A phenylalanine on a helix, with an arginine and a histidine just before it, marked the site that a nanobody was designed to cover on a BolA family transcriptional regulator from Bdellovibrionales. Every structure and binding outcome described here was computed, and none was measured.

Target sequence: MTIRESLQDKLTRHFAPVHLEIENESHMHATGPRAETHFRLVLVSPAFEGVGRVDRQRRVMALFDEERARGLHALTLRVLTPAEWEAVKDDFEMVSPACRGGSKHDKRK

Starting nanobody: QLQLVETGGGLVKPGGSLRLSCVVSGFTVSDYAMAWVRQAPGKELEWVSTIYPNLGSANYEDSVRGRFTISTDNAKNTLYLQMSSLKPEDTAVYYCARRTGGGTIDRGRYDPWGQGTQVTVSS

A model of the two together, with the target as the first chain:
């Protein structure tokens, strides 16, 4: 099971998300061709209703000790309720950076 | 084989209490979002509550908030719904289900489902 697959499995099981994006961004950090060290996540779930932003980050990050031991270095997280997602989902800057370029092209603005 | 078996339904007077149980086999309840969903006679399915056992958090439909409590016993792999201050409008078949996703807090996708247990609140 790849790190990406493990992230998807754990996030789906624990949070039953209405929307989930997982982007491997390792290539932006001059890592090896098969690296799974850096990911960008967008996670939308009712589980976060009434939960402050810092606590959302802590709850999500707590799942991934095994993946960190296997080489996961960094996660960039957007953790939203469904209401928050509806307010922003049509903003293309919220979806993914234009990530087909190298790290020097990772600017969406 | 995934299986959810509900028990604990019955006839109760208004103001009374019941505790529903859902024994789970084939998966570990603490690894998943789990829910209770009910269907009154002639009505659509209505979400009641979801628990996220690993996080220790739960959501409730507004009409049951403060009267119902969802919980798990992870050692027994069992989901509970403690119902108090029962009203005639709580009369329904109650299902436990594993929540797999879905739109807003009160709309979701579920797989698998239990067989349901009847709760009747009547004078």
């Amino acid at each position: 099971m790849t790190i990406r697959e493990s992230l998807q499995d754990k996030l789906t099981r624990h949070f039953a998300p209405v929307h989930l994006e997982i982007e491997n961004e390792s290539h932006m950090h001059a890592t090896g061709p098969r690296a799974e060290t850096h990911f960008r996540l967008v996670l939308v779930s009712p589980a976060f209703e009434g939960v402050g932003r810092v606590d959302r980050q802590r709850r999500v990050m707590a799942l991934f000790d095994e993946e960190r031991a296997r080489g996961l270095h960094a996660l960039t997280l957007r953790v939203l309720t469904p209401a928050e997602w509806e307010a922003v989902k049509d903003d293309f800057e919220m979806v993914s950076p234009a990530c087909r370029g190298g790290s020097k092209h990772d600017k969406r603005k | 084989q995934l299986q959810l078996v509900e028990t604990g339904g019955g006839l109760v007077k208004p103001g009374g209490s019941l505790r529903l149980s859902c024994v789970v086999s084939g998966f570990t309840v603490s690894d998943y979002a789990m829910a209770w969903v009910r269907q009154a006679p002639g009505k659509e399915l209505e979400w009641v509550s979801t628990i996220y056992p690993n996080l220790g958090s739960a959501n409730y439909e507004d009409s049951v908030r403060g009267r119902f409590t969802i919980s798990t016993d992870n050692a027994k792999n069992t989901l509970y719904l403690q119902m108090s201050s029962l009203k005639p409008e709580d009369t329904a078949v109650y299902y436990c289900a594993r929540r797999t996703g879905g739109g807003t807090i009160d709309r979701g996708r579920y797989d698998p489902w239990g067989q349901g247990t009847q709760v009747t609140v009547s004078s």

Residues are numbered sequentially along each chain, without an antibody scheme. In the starting model, the binder's CDR1 loop met target Arg13, CDR2 covered target His14, Phe15, Ala47 and Arg59, and CDR3 rested on target Ala16 and Pro46. All edits were made to the binder.

## Trial 1: position 59

The predicted effect of tyrosine in place of Asn59 was positive. This CDR2 asparagine had only grazed the target, whereas tyrosine lay against target Ala47 and Glu49 and hydrogen-bonded to their backbones, probably helped by its longer reach. Binder Ser57 gained a hydrogen bond to target Arg59, while binder Ala33 lost its backbone bond to target Arg13. The variant became the current lead.

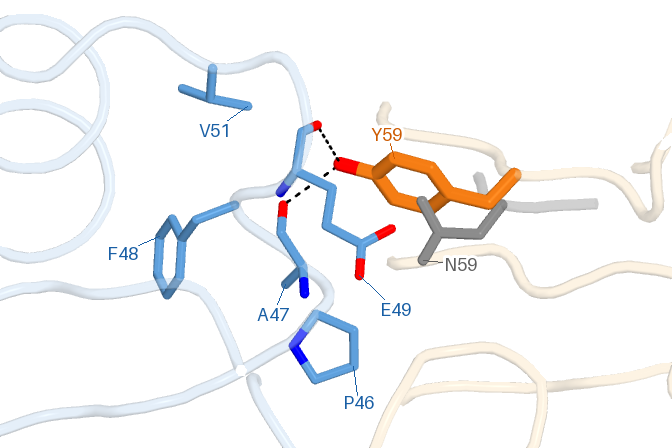
Tyrosine (orange) in place of Asn59 (gray), with target residues including Ala47 and Glu49 in blue. Here and below, any dashes link polar atoms that lie close in one sampled model; only those that persist from model to model count as bonds in the text.

## Trial 2: positions 55 and 101

Between the current lead and a variant with glutamate in place of Leu55 and isoleucine in place of Gly101, the predictions strongly favored the lead. Leu55 had covered target Phe15 and Arg59, and Gly101 had skimmed target Ala16. The variant could not be placed reliably. Burying a charge against phenylalanine may have been costly, but neither edit was tested alone.

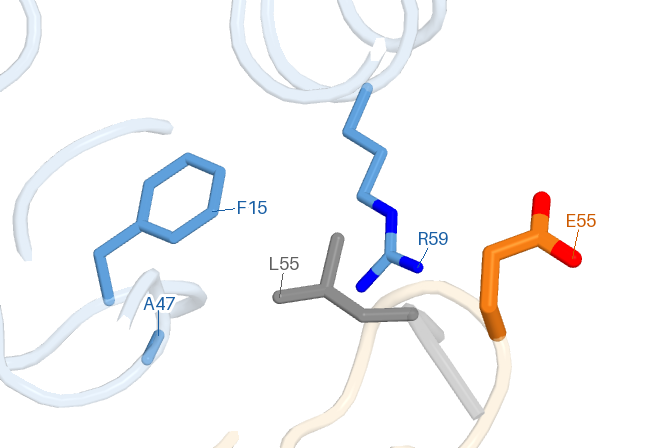
Glutamate in place of Leu55, overlaid on the earlier pose near target Phe15, Ala47 and Arg59.

## Trial 3: position 52

With methionine in place of Tyr52, binding was expected to be severely compromised. The tyrosine had rested on target Phe15 and Ala47, and without it no dependable complex emerged. A flexible chain probably could not replace the broad, rigid ring.

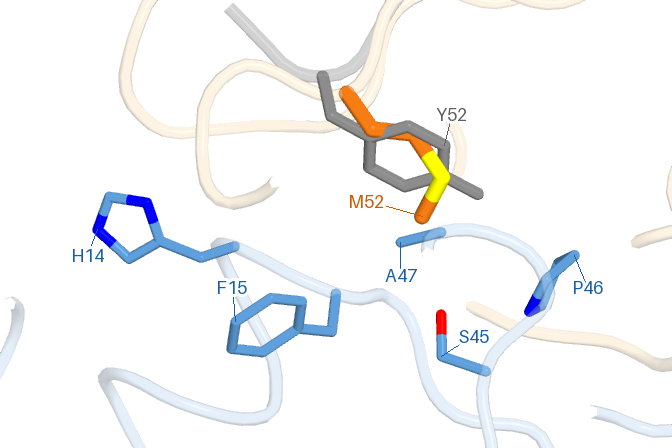
Methionine in place of Tyr52, overlaid on the earlier pose near target Phe15 and Ala47.

## Trial 4: positions 57 and 105

Glutamate in place of Ser57, with tyrosine in place of Ile105, greatly worsened modelled binding. Ser57 had hydrogen-bonded to target Arg59, and Ile105 had leaned on target Pro46. Either larger side chain might have crowded the interface, but the variant's position was too uncertain to tell.

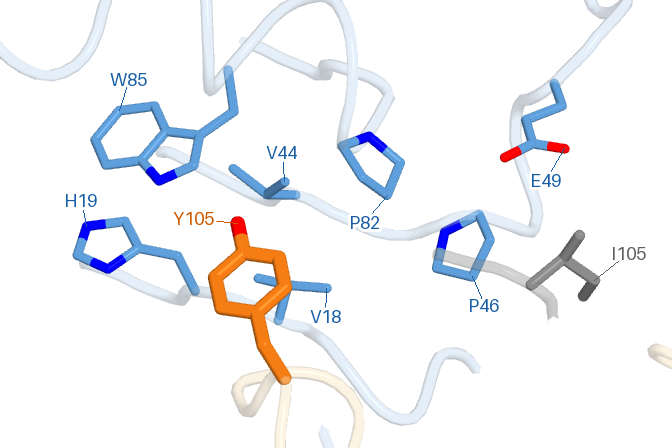
Tyrosine in place of Ile105, overlaid on the earlier pose near target Val18, Pro46 and Pro82.

## Trial 5: positions 31 and 32

The computed effect of isoleucine in place of Asp31 and aspartate in place of Tyr32 was strongly negative. Both original residues had held target Arg13, Asp31 by a salt bridge and Tyr32 by packing. No trustworthy pose remained, suggesting that moving the charge along by one residue could not replace that pairing.

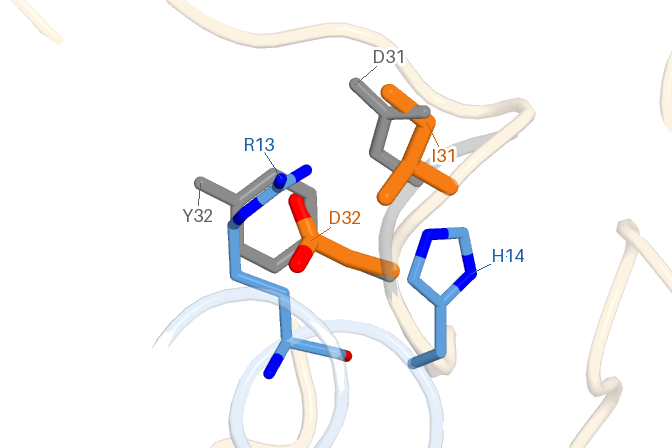
Isoleucine and aspartate in place of Asp31 and Tyr32, overlaid on the earlier pose near target Arg13 and His14.

## Trial 6: positions 102 and 104

Against a variant with tryptophan in place of Gly102 and methionine in place of Thr104, the current lead was by far the better predicted binder. Gly102 had brushed target Val18, and Thr104 target Pro46 and Pro82. The variant found no convincing fit, perhaps because the added bulk disturbed the shape of CDR3.

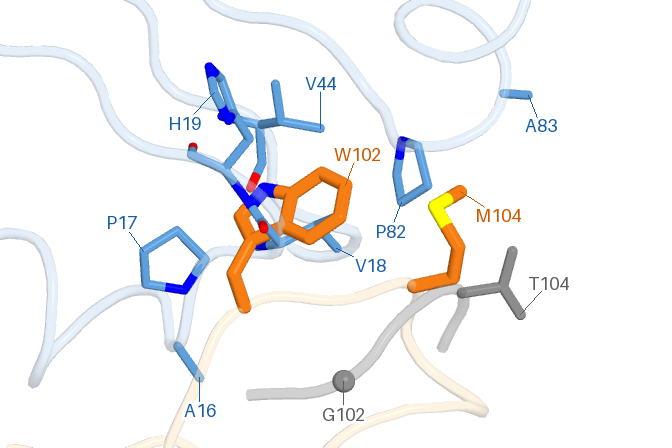
Tryptophan and methionine in place of Gly102 and Thr104, overlaid on the earlier pose near target Val18 and Pro82.

## Trial 7: position 101

With proline in place of Gly101, binding was predicted to suffer greatly. Glycine's faint contact with target Ala16 did not explain this, and the variant had no reliable pose. CDR3 may have needed a backbone conformation that glycine allows and proline forbids.

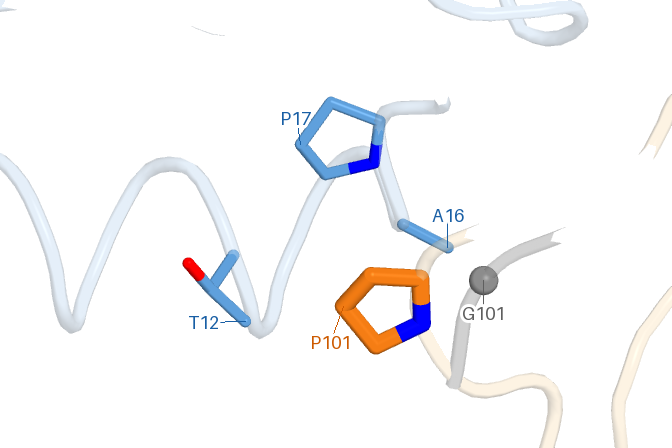
Proline in place of Gly101, near target Thr12, Ala16 and Pro17.

## Trial 8: position 103

Valine in place of Gly103 left predicted binding about the same. Valine settled against target Pro82, which glycine had scarcely reached, and binder Leu55 gained packing on target Ala47 and Phe48. Possibly offsetting this, binder Ser57 lost its bond to target Arg59, and binder Tyr59 its packing on target Ala47. The edit was not kept.

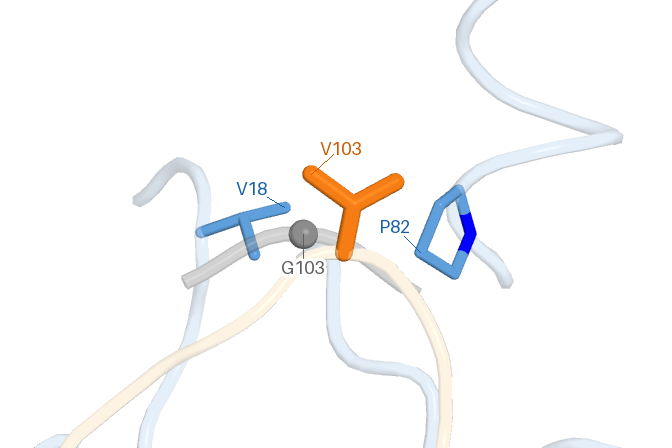
Valine in place of Gly103, near target Val18 and Pro82.

## Trial 9: positions 54 and 103

The modelled effect of tyrosine in place of Asn54 and proline in place of Gly103 was strongly positive. Asn54 had met only target His14. Tyrosine also spread over target Phe15, Arg59 and Leu63 and hydrogen-bonded to the Arg59 backbone, while Pro103 stayed at the fringe.

Binder Leu55 added packing on target Ala47 and Phe48 and a backbone bond to target Arg59, which lost its bond to binder Ser57. The contacts pointed to the ring covering nonpolar surface, although the edits were not separated. Both entered the current lead.

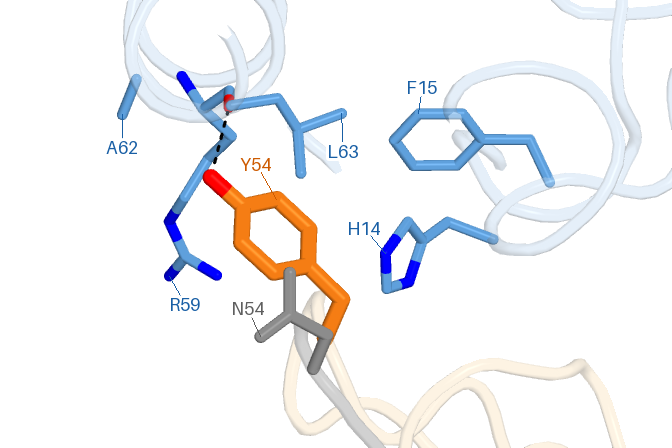
Tyrosine in place of Asn54, near target His14, Phe15, Arg59 and Leu63.

## Trial 10: positions 31 and 99

Of the current lead and a variant with glutamate in place of Asp31 and isoleucine in place of Arg99, the better predicted binder was the lead. Position 31 kept its salt bridge to target Arg13, and position 99 its packing on target Ala16. However, binder Leu55 lost its backbone bond to target Arg59 and binder Ile105 its packing on target Pro46, suggesting a shifted fit.

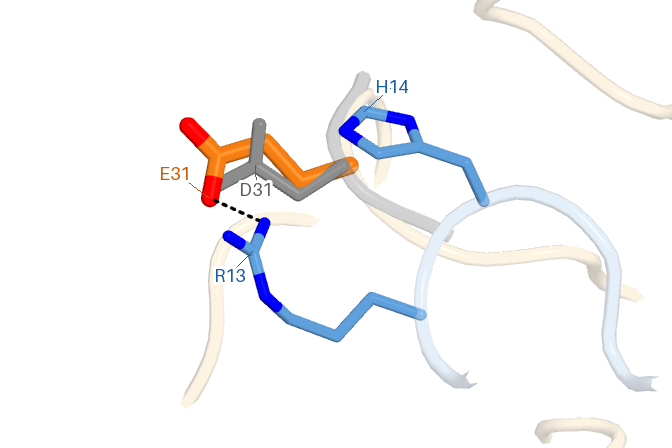
Glutamate in place of Asp31, near target Arg13 and His14.

## Trial 11: position 59

With asparagine in place of Tyr59, binding was expected to improve. Tyrosine had bonded to the backbones of target Ala47 and Glu49. Asparagine now lay against target Pro46 and hydrogen-bonded to its backbone and to Glu49. Binder Ser57 gained a bond to the target Ala47 backbone, while binder Leu55 lost its bond to target Arg59.

This reversal of the first trial was carried forward. The intervening edits at 54 and 103 had presumably seated the binder so that the shorter amide could reach its partners.

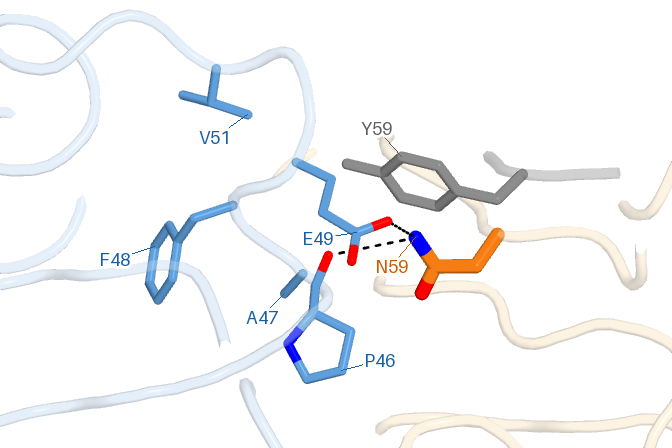
Asparagine in place of Tyr59, near target Pro46, Ala47 and Glu49.

## Trial 12: positions 52 and 59

The predicted effect of phenylalanine in place of Tyr52 and tyrosine in place of Asn59 was negative. Phe52 still covered target Phe15 and Ala47 but no longer Pro46. Tyr59 traded asparagine's contacts for bonds to the target Ala47 and Glu49 backbones. Both positions thus released Pro46, and either could have caused the decline.

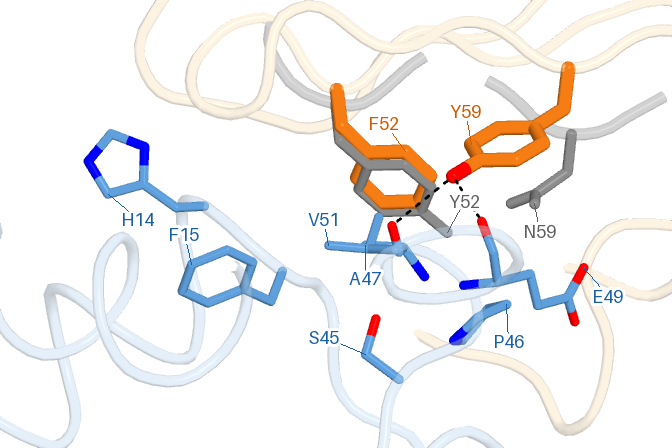
Phenylalanine and tyrosine in place of Tyr52 and Asn59, near target Phe15, Pro46, Ala47 and Glu49.

## Trial 13: position 59

Between the current lead and a variant with glycine in place of Asn59, the lead was predicted to bind better. Glycine made no lasting contact, which supported a real contribution from asparagine's hold on target Pro46 and Glu49.

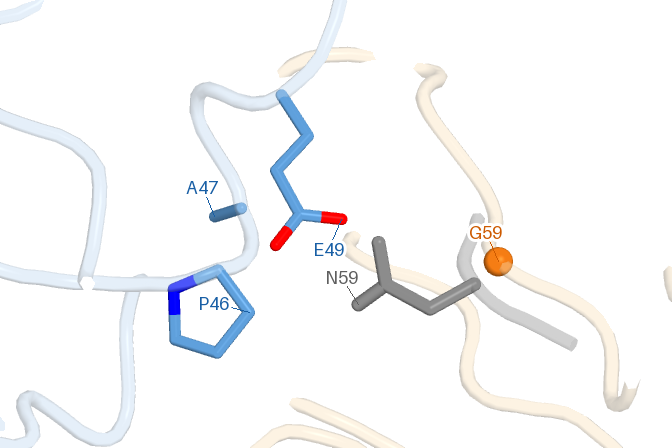
Glycine in place of Asn59, near target Pro46, Ala47 and Glu49.

## Trial 14: positions 54 and 101

With asparagine in place of Tyr54 and phenylalanine in place of Gly101, binding was expected to be badly impaired. The edits removed the ring spanning target His14, Phe15, Arg59 and Leu63 and added bulk beside target Ala16 and Pro17. No credible pose resulted, and both may have contributed.

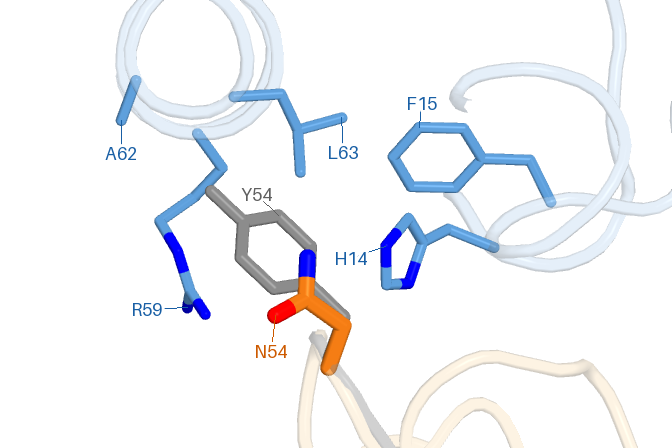
Asparagine in place of Tyr54, overlaid on the earlier pose near target His14, Phe15, Arg59 and Leu63.

## Trial 15: position 103

Phenylalanine in place of Pro103 worsened computed binding. Proline had only skirted target Val18, and phenylalanine found no steady partner. So small a change in contacts explained little, though loop shape may have mattered.

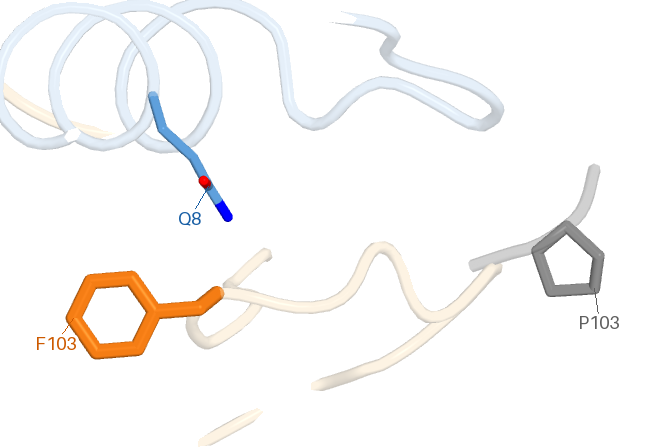
Phenylalanine in place of Pro103, with the old binder overlaid on the new pose and target Gln8 drawn.

## Trial 16: position 54

The predicted effect of proline in place of Tyr54 was strongly negative. Proline retained only the contact with target His14, giving up target Phe15, Arg59 and Leu63, although binder Leu55 regained its backbone bond to Arg59. This single edit supported the importance of tyrosine, with the caveat that proline also constrains the backbone and lacks an amide hydrogen.

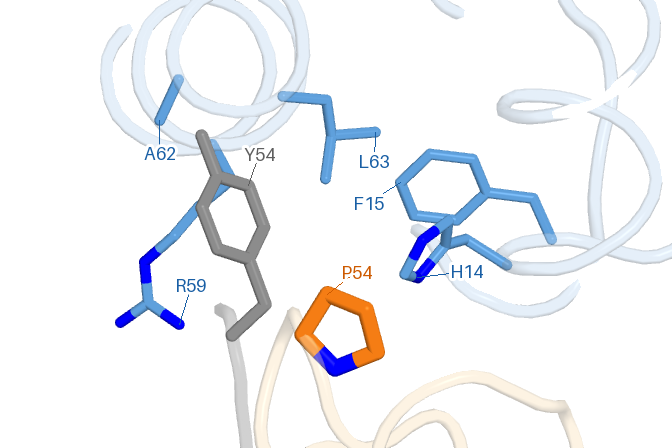
Proline in place of Tyr54, near target His14, Phe15, Arg59 and Leu63.

## Trial 17: positions 33 and 59

Compared with a variant carrying tryptophan in place of Ala33 and serine in place of Asn59, the current lead was predicted to bind far better. Ala33 had shared a backbone hydrogen bond with target Arg13, and Asn59 had held target Pro46 and Glu49. The variant's placement was unresolved. Tryptophan may have been too large for so close an approach, or serine too short.

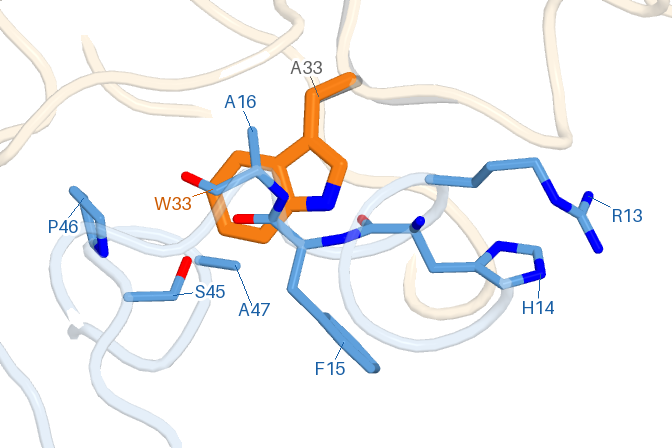
Tryptophan in place of Ala33, overlaid on the earlier pose near target Arg13, His14 and Phe15.

## What the predictions favored

The best design overall came from trial 11. It differed from the start by tyrosine in place of Asn54 and proline in place of Gly103, and was predicted to bind far better, with a confidently modelled interface.

Final nanobody: QLQLVETGGGLVKPGGSLRLSCVVSGFTVSDYAMAWVRQAPGKELEWVSTIYPYLGSANYEDSVRGRFTISTDNAKNTLYLQMSSLKPEDTAVYYCARRTGGPTIDRGRYDPWGQGTQVTVSS

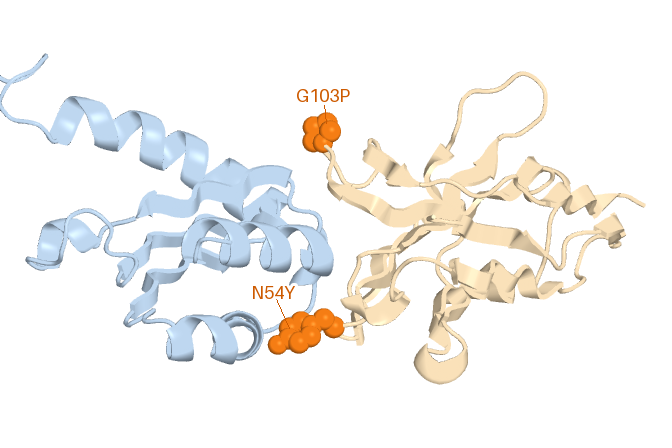
The final complex, with the target pale blue, the binder pale orange, and binder Tyr54 and Pro103 as orange spheres.

The predictions favored a binder whose CDR2 covered target Phe15 and its neighbors with tyrosines at 52 and 54 and a nonpolar leucine at 55. Once Tyr54 and Pro103 were present, a short amide at 59 best suited target Pro46 and Glu49. In CDR1, an acid at 31, a ring at 32 and the backbone of a small residue at 33 held target Arg13. In CDR3, Arg99 and Ile105 supplied packing against target Ala16 and Pro46.

The predictions disfavored losing either CDR2 ring, proline at 101 and phenylalanine at 103. On the weaker evidence of paired edits, they also disfavored acids at 55 or 57 and added bulk at 33 or at 101, 102, 104 and 105.